Engineer: The target is a bacterial addiction module toxin of the HicA family: MSDCSGRTGQELSRALEKIGFRVLRRRDEYLYLRHPDGRSTTVPTRDGERIGPGLLALILRDCELWRRQLAELL

The starting design is a 72-residue minibinder: MSFKSYYFVYLLKALRPFMREILEKQGAAEDEEAELKVKDIVEEVIEEMYKESGSPSIEEVKERVRRRIFRQ

How does it sit?

Analyst: Every structure and outcome here is a computed prediction, untested by experiment. The binder's first helix sets V9 against target T42, P44 and L55, while its K13 and R16 pair with target D62. Its second helix lies across the target's strands, offering acidic side chains to target R25, R27 and R34. This design is our baseline until a mutant beats it.

Engineer: Can I order the binder replacement L36->R without worrying about losing binding?

Analyst: No, predicted binding drops. Leucine in the second helix rests against target L24 and Y32, and the mutant cannot be placed reliably. A long, charged side chain may suit that patch poorly.

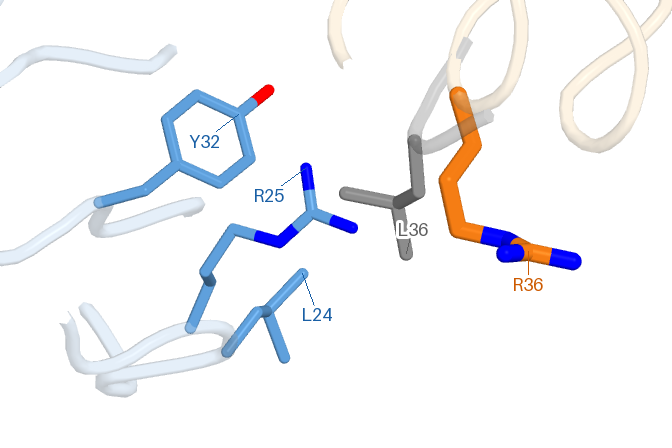
L36->R beside target L24, R25 and Y32, with the old side chain gray, the new one orange and target residues blue. Dashes in these pictures mark polar contacts in a single prediction; the discussion ignores those that don't recur across predictions.

Engineer: Pick the word for binding with E35->W: stronger or weaker?

Analyst: Weaker, by prediction. The second-helix glutamate hydrogen-bonds to target Y32 and forms a salt bridge with R34. Tryptophan adds bulk and removes the charge, perhaps explaining why no dependable pose emerges.

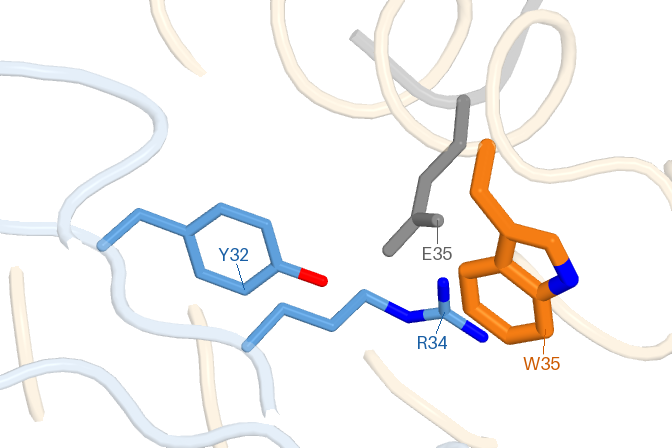
E35->W with target Y32 and R34.

Engineer: Hypothetically, would L36->V make binding worse or better?

Analyst: Worse, in the model, and the placement is uncertain. Valine is still hydrophobic, but it is shorter and less suited to helices, so it may not reach target L24 and Y32 as leucine does.

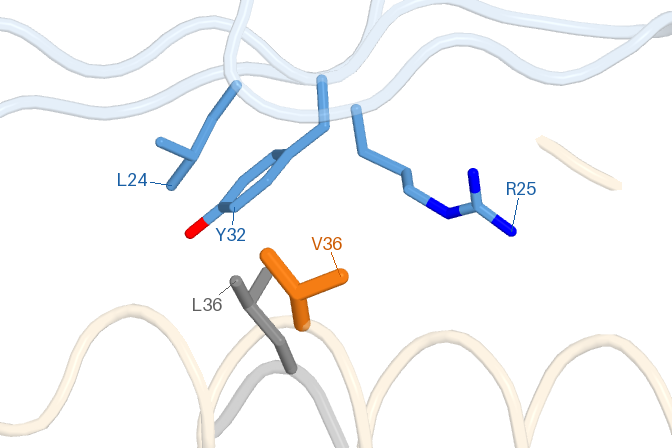
L36->V with target L24, R25 and Y32.

Engineer: Assess whether L12->Q, R16->Q, E32->D and E35->D together damage binding.

Analyst: They don't; predicted binding is stable, and the baseline stays. Binder Q12 only grazes target Y30, where leucine packs, and Q16 keeps the hydrogen bond to target S40 but loses the bridge to D62. Meanwhile binder D32 gains bridges to target R22 and R34, and D35 retains target Y32 and R34. Gains may offset losses.

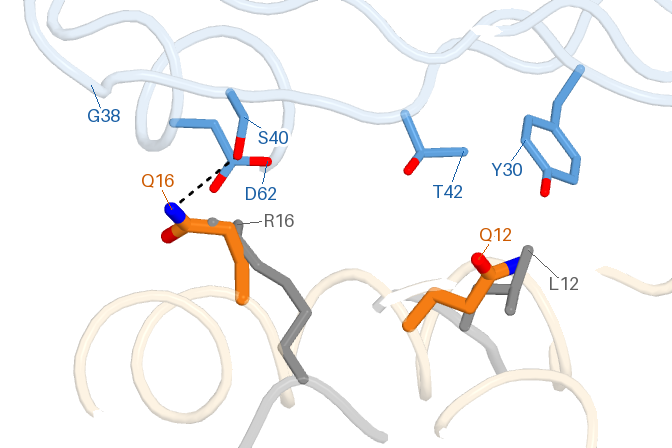
R16->Q and L12->Q with target Y30, S40, T42 and D62.

Engineer: Does L12->A compromise binding relative to the baseline?

Analyst: Yes, it is predicted to, and no convincing arrangement appears. Alanine's methyl group is probably too small to replace this first-helix leucine against target Y30.

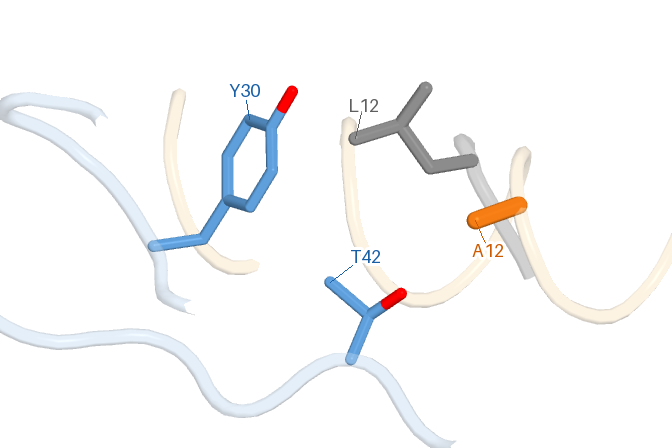
L12->A with target Y30 and T42.

Engineer: Can I order E43->D without risking binding?

Analyst: Yes, predicted binding improves greatly, making this the baseline. Both acids, in the second helix, pair with target R27 and both hydrogen-bond to and lean on Y30. The shorter side chain may pay less for being held still, but the contacts don't explain the gain.

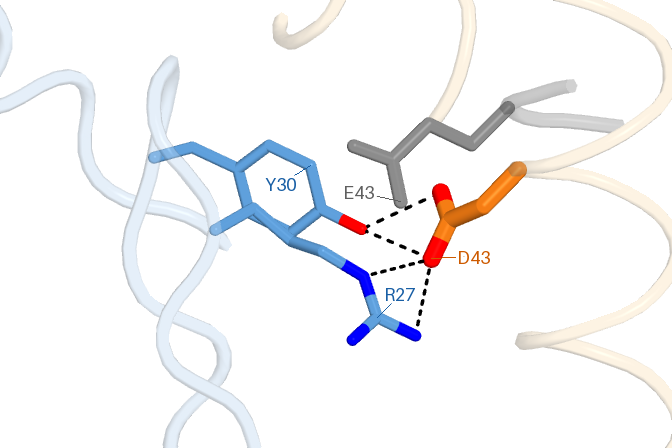
E43->D with target R27 and Y30.

Engineer: Stronger or weaker with S2->R?

Analyst: Neither; computed binding is about equal, so serine stays. It sits in the binder's opening loop against target R46, which arginine merely brushes. Contacts elsewhere with target E49, E29 and L24 also go, at little apparent cost.

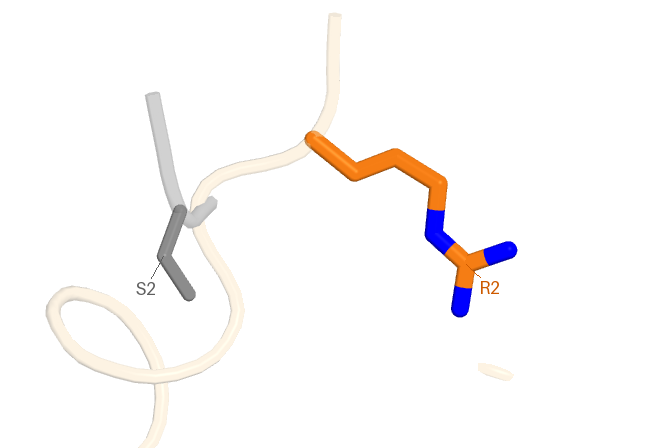
S2->R, with the old binder laid onto the new pose and no target residue close enough to draw.

Engineer: Would Y6->R, V9->A, E32->V and D43->S together make binding worse or better?

Analyst: Far worse, by prediction, with no trustworthy pose. In the baseline, binder Y6 and V9 cover target L55, while binder E32 and D43 pair with target R22 and R27, respectively. Packing and charge pairing probably both suffer, but no single replacement can be blamed.

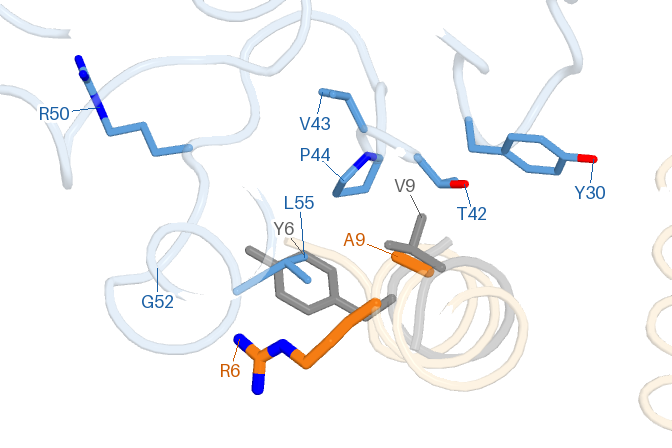
V9->A and Y6->R with target residues including T42, P44, G52 and L55.

Engineer: Assess whether combining S5->A, R16->K, E32->D and K39->F damages binding.

Analyst: It doesn't; predicted binding improves, and all four enter the baseline. In the second helix, F39 trades lysine's hydrogen bond to target Y30 for broader packing across R25, Y30, Y32 and T42. Binder A5 still touches target E29 without serine's hydrogen bonds, K16 keeps target S40 and D62, and D32 bridges to target R34 instead of R22. An aromatic ring plausibly suits those tyrosines, though its contribution isn't isolated.

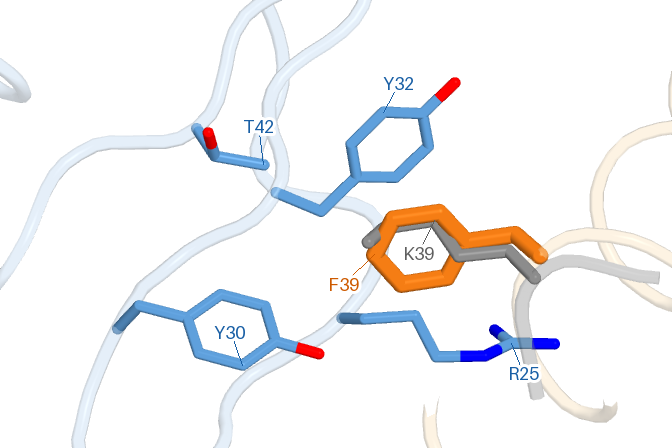
K39->F with target R25, Y30, Y32 and T42.

Engineer: Does L36->N compromise binding relative to that baseline?

Analyst: No, it's a predicted improvement, and it carries forward. Leucine's packing against target L24, R25 and Y32 gives way to hydrogen bonding with R25. Asparagine may offer a polar fit that arginine and valine lack, although those replacements belong to an earlier baseline, without binder F39 nearby.

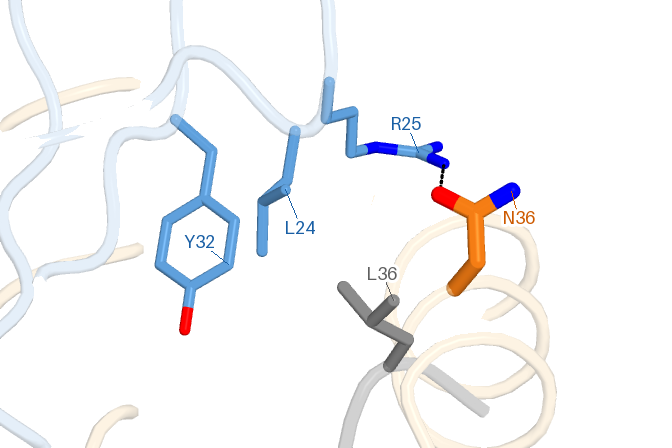
L36->N with target L24, R25 and Y32.

Engineer: Can I order Y6->N without losing binding?

Analyst: Yes, binding is expected to hold steady, though the baseline keeps tyrosine. That first-helix residue hydrogen-bonds to the backbone of target G52 and lies against L55, whereas asparagine only skims P44 and L55. Those tyrosine contacts seem dispensable.

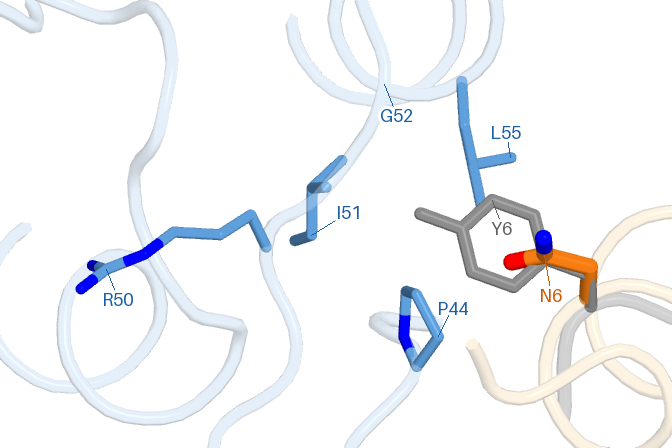
Y6->N with target residues including P44, G52 and L55.

Engineer: Pick the word for M1->K, Y6->L, E35->I and D43->M together: stronger or weaker?

Analyst: Much weaker, in the model. Binder I35 and M43 still touch the target but forfeit salt bridges to its R34, R25 and R27 and hydrogen bonds to its Y32 and Y30. Binder K1 and L6 make only glancing contact. Losing the acids is a plausible cause, but the effects aren't separated.

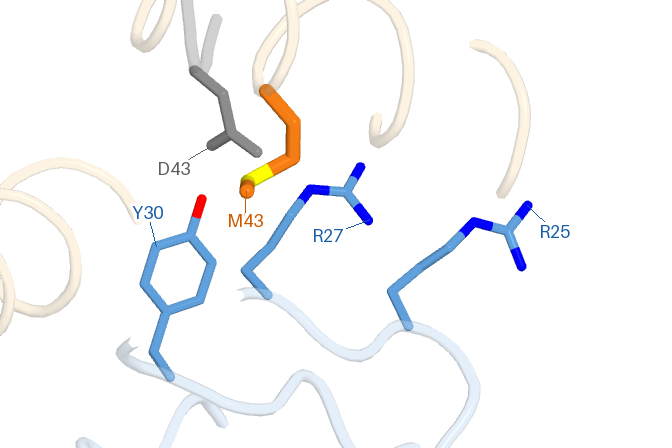
D43->M with target R25, R27 and Y30.

Engineer: Hypothetically, is binding worse or better with K13->I?

Analyst: Far worse, as computed. This first-helix lysine hydrogen-bonds to target T41 and T42, lies along L55 and L58, and pairs with D62. Isoleucine keeps only the L58 contact, suggesting that the site needs both a long hydrocarbon stem and a positive tip.

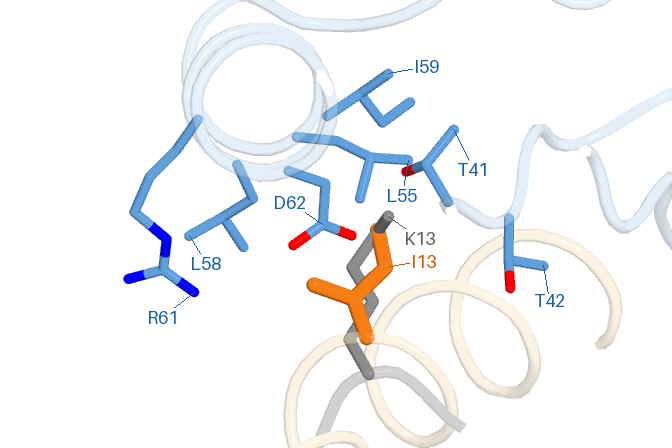
K13->I with target residues including T41, T42, L55, L58 and D62.

Engineer: Assess whether K4->S damages binding.

Analyst: It does; predicted binding suffers. Lysine, early in the first helix, forms a salt bridge with target E29. Short, neutral serine loses it and scarcely reaches target E49, while binder M1 loses its backbone hydrogen bond to that residue.

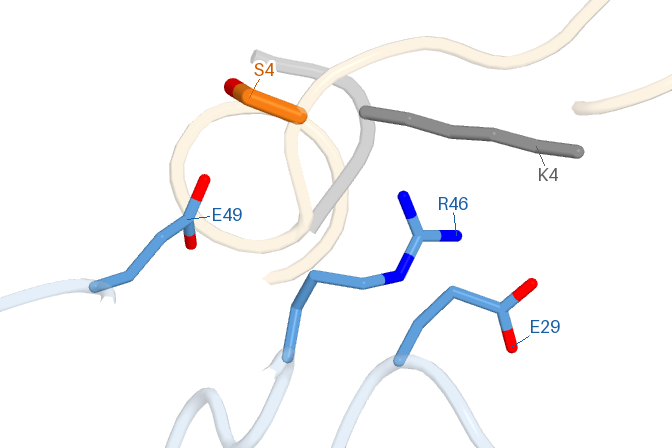
K4->S with target E29, R46 and E49.

Engineer: Does K16->E compromise binding relative to the baseline?

Analyst: Yes, modelled binding falls. The first-helix lysine hydrogen-bonds to target S40, while glutamate finds no lasting partner. Nearby target D62 may repel it, which would fit arginine, lysine and, in one combination, neutral glutamine being tolerated.

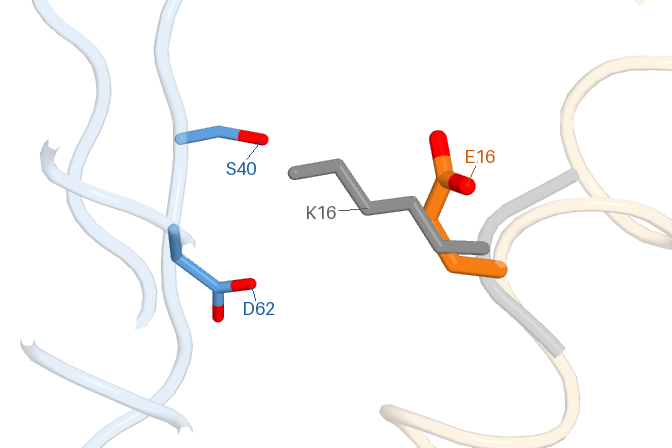
K16->E with target S40 and D62.

Engineer: Can I order A5->V, K13->E, K16->Q and E47->D together without worry?

Analyst: No, predicted binding drops sharply. Binder E13 keeps a hydrogen bond to the backbone of target T42 but puts negative charge beside D62. Binder V5 and Q16 retain only faint contacts, and D47 withdraws from the like-charged target E29. Given K13->I, losing that lysine is a likely contributor.

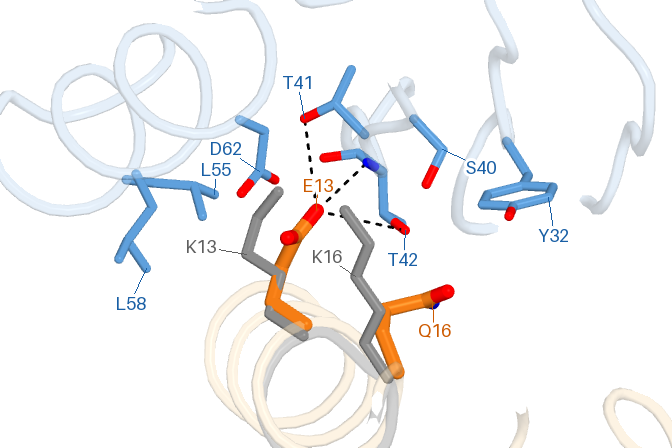
K13->E and K16->Q with target residues including S40, T41, T42 and D62.

Engineer: Stronger or weaker with M1->K alone?

Analyst: Weaker, by prediction. The binder's first residue still touches target E49 but loses its backbone hydrogen bond there. No salt bridge forms despite the opposite charges, so the loop's placement may matter more.

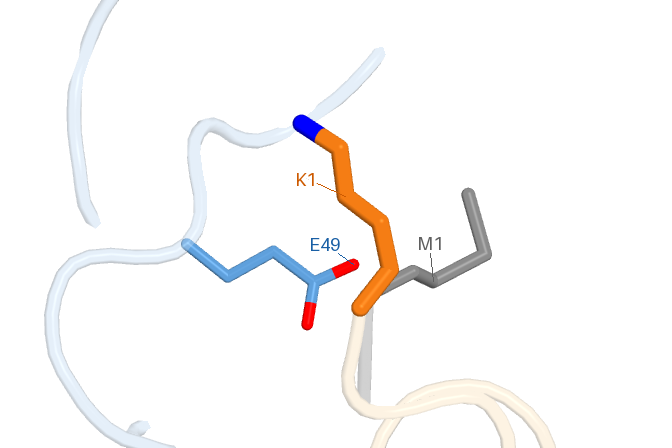
M1->K with target E49.

Engineer: Which design comes out best overall?

Analyst: The one carrying S5->A, R16->K, E32->D, L36->N, K39->F and E43->D, with a confidently modelled interface and far better predicted binding than the start: MSFKAYYFVYLLKALKPFMREILEKQGAAEDDEAENKVFDIVDEVIEEMYKESGSPSIEEVKERVRRRIFRQ

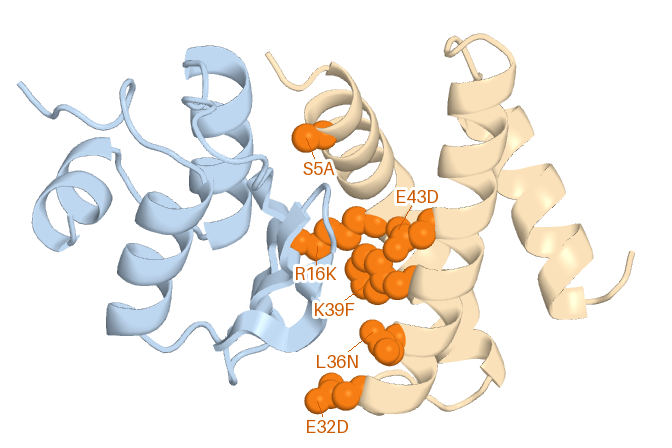
The final complex, target pale blue and binder pale orange, with side chains that differ from the start as orange spheres.

Engineer: What does this target want from a binder?

Analyst: On the binder's first helix, the predictions favor lysine at 13 for target T41, T42 and D62, a positive charge at 4 for target E29, and a hydrogen-bond donor at 16 for target S40. Hydrophobic V9 and L12 on that helix cover the target's Y30, T42, P44 and L55.

On the second helix, they favor acids facing the target's arginines: E35, D40, which no mutant probes, and especially the short aspartate at 43. Among these sit N36, hydrogen-bonding to target R25, and aromatic F39 against the target's tyrosines, though F39's support comes from a combined mutant.

Binder positions 2 and 6 tolerate some change. The predictions argue against replacing K13, shrinking L12 to alanine or K4 to serine, putting lysine at 1, glutamate at 16 or arginine or valine at 36, and stripping the acids from 35 and 43.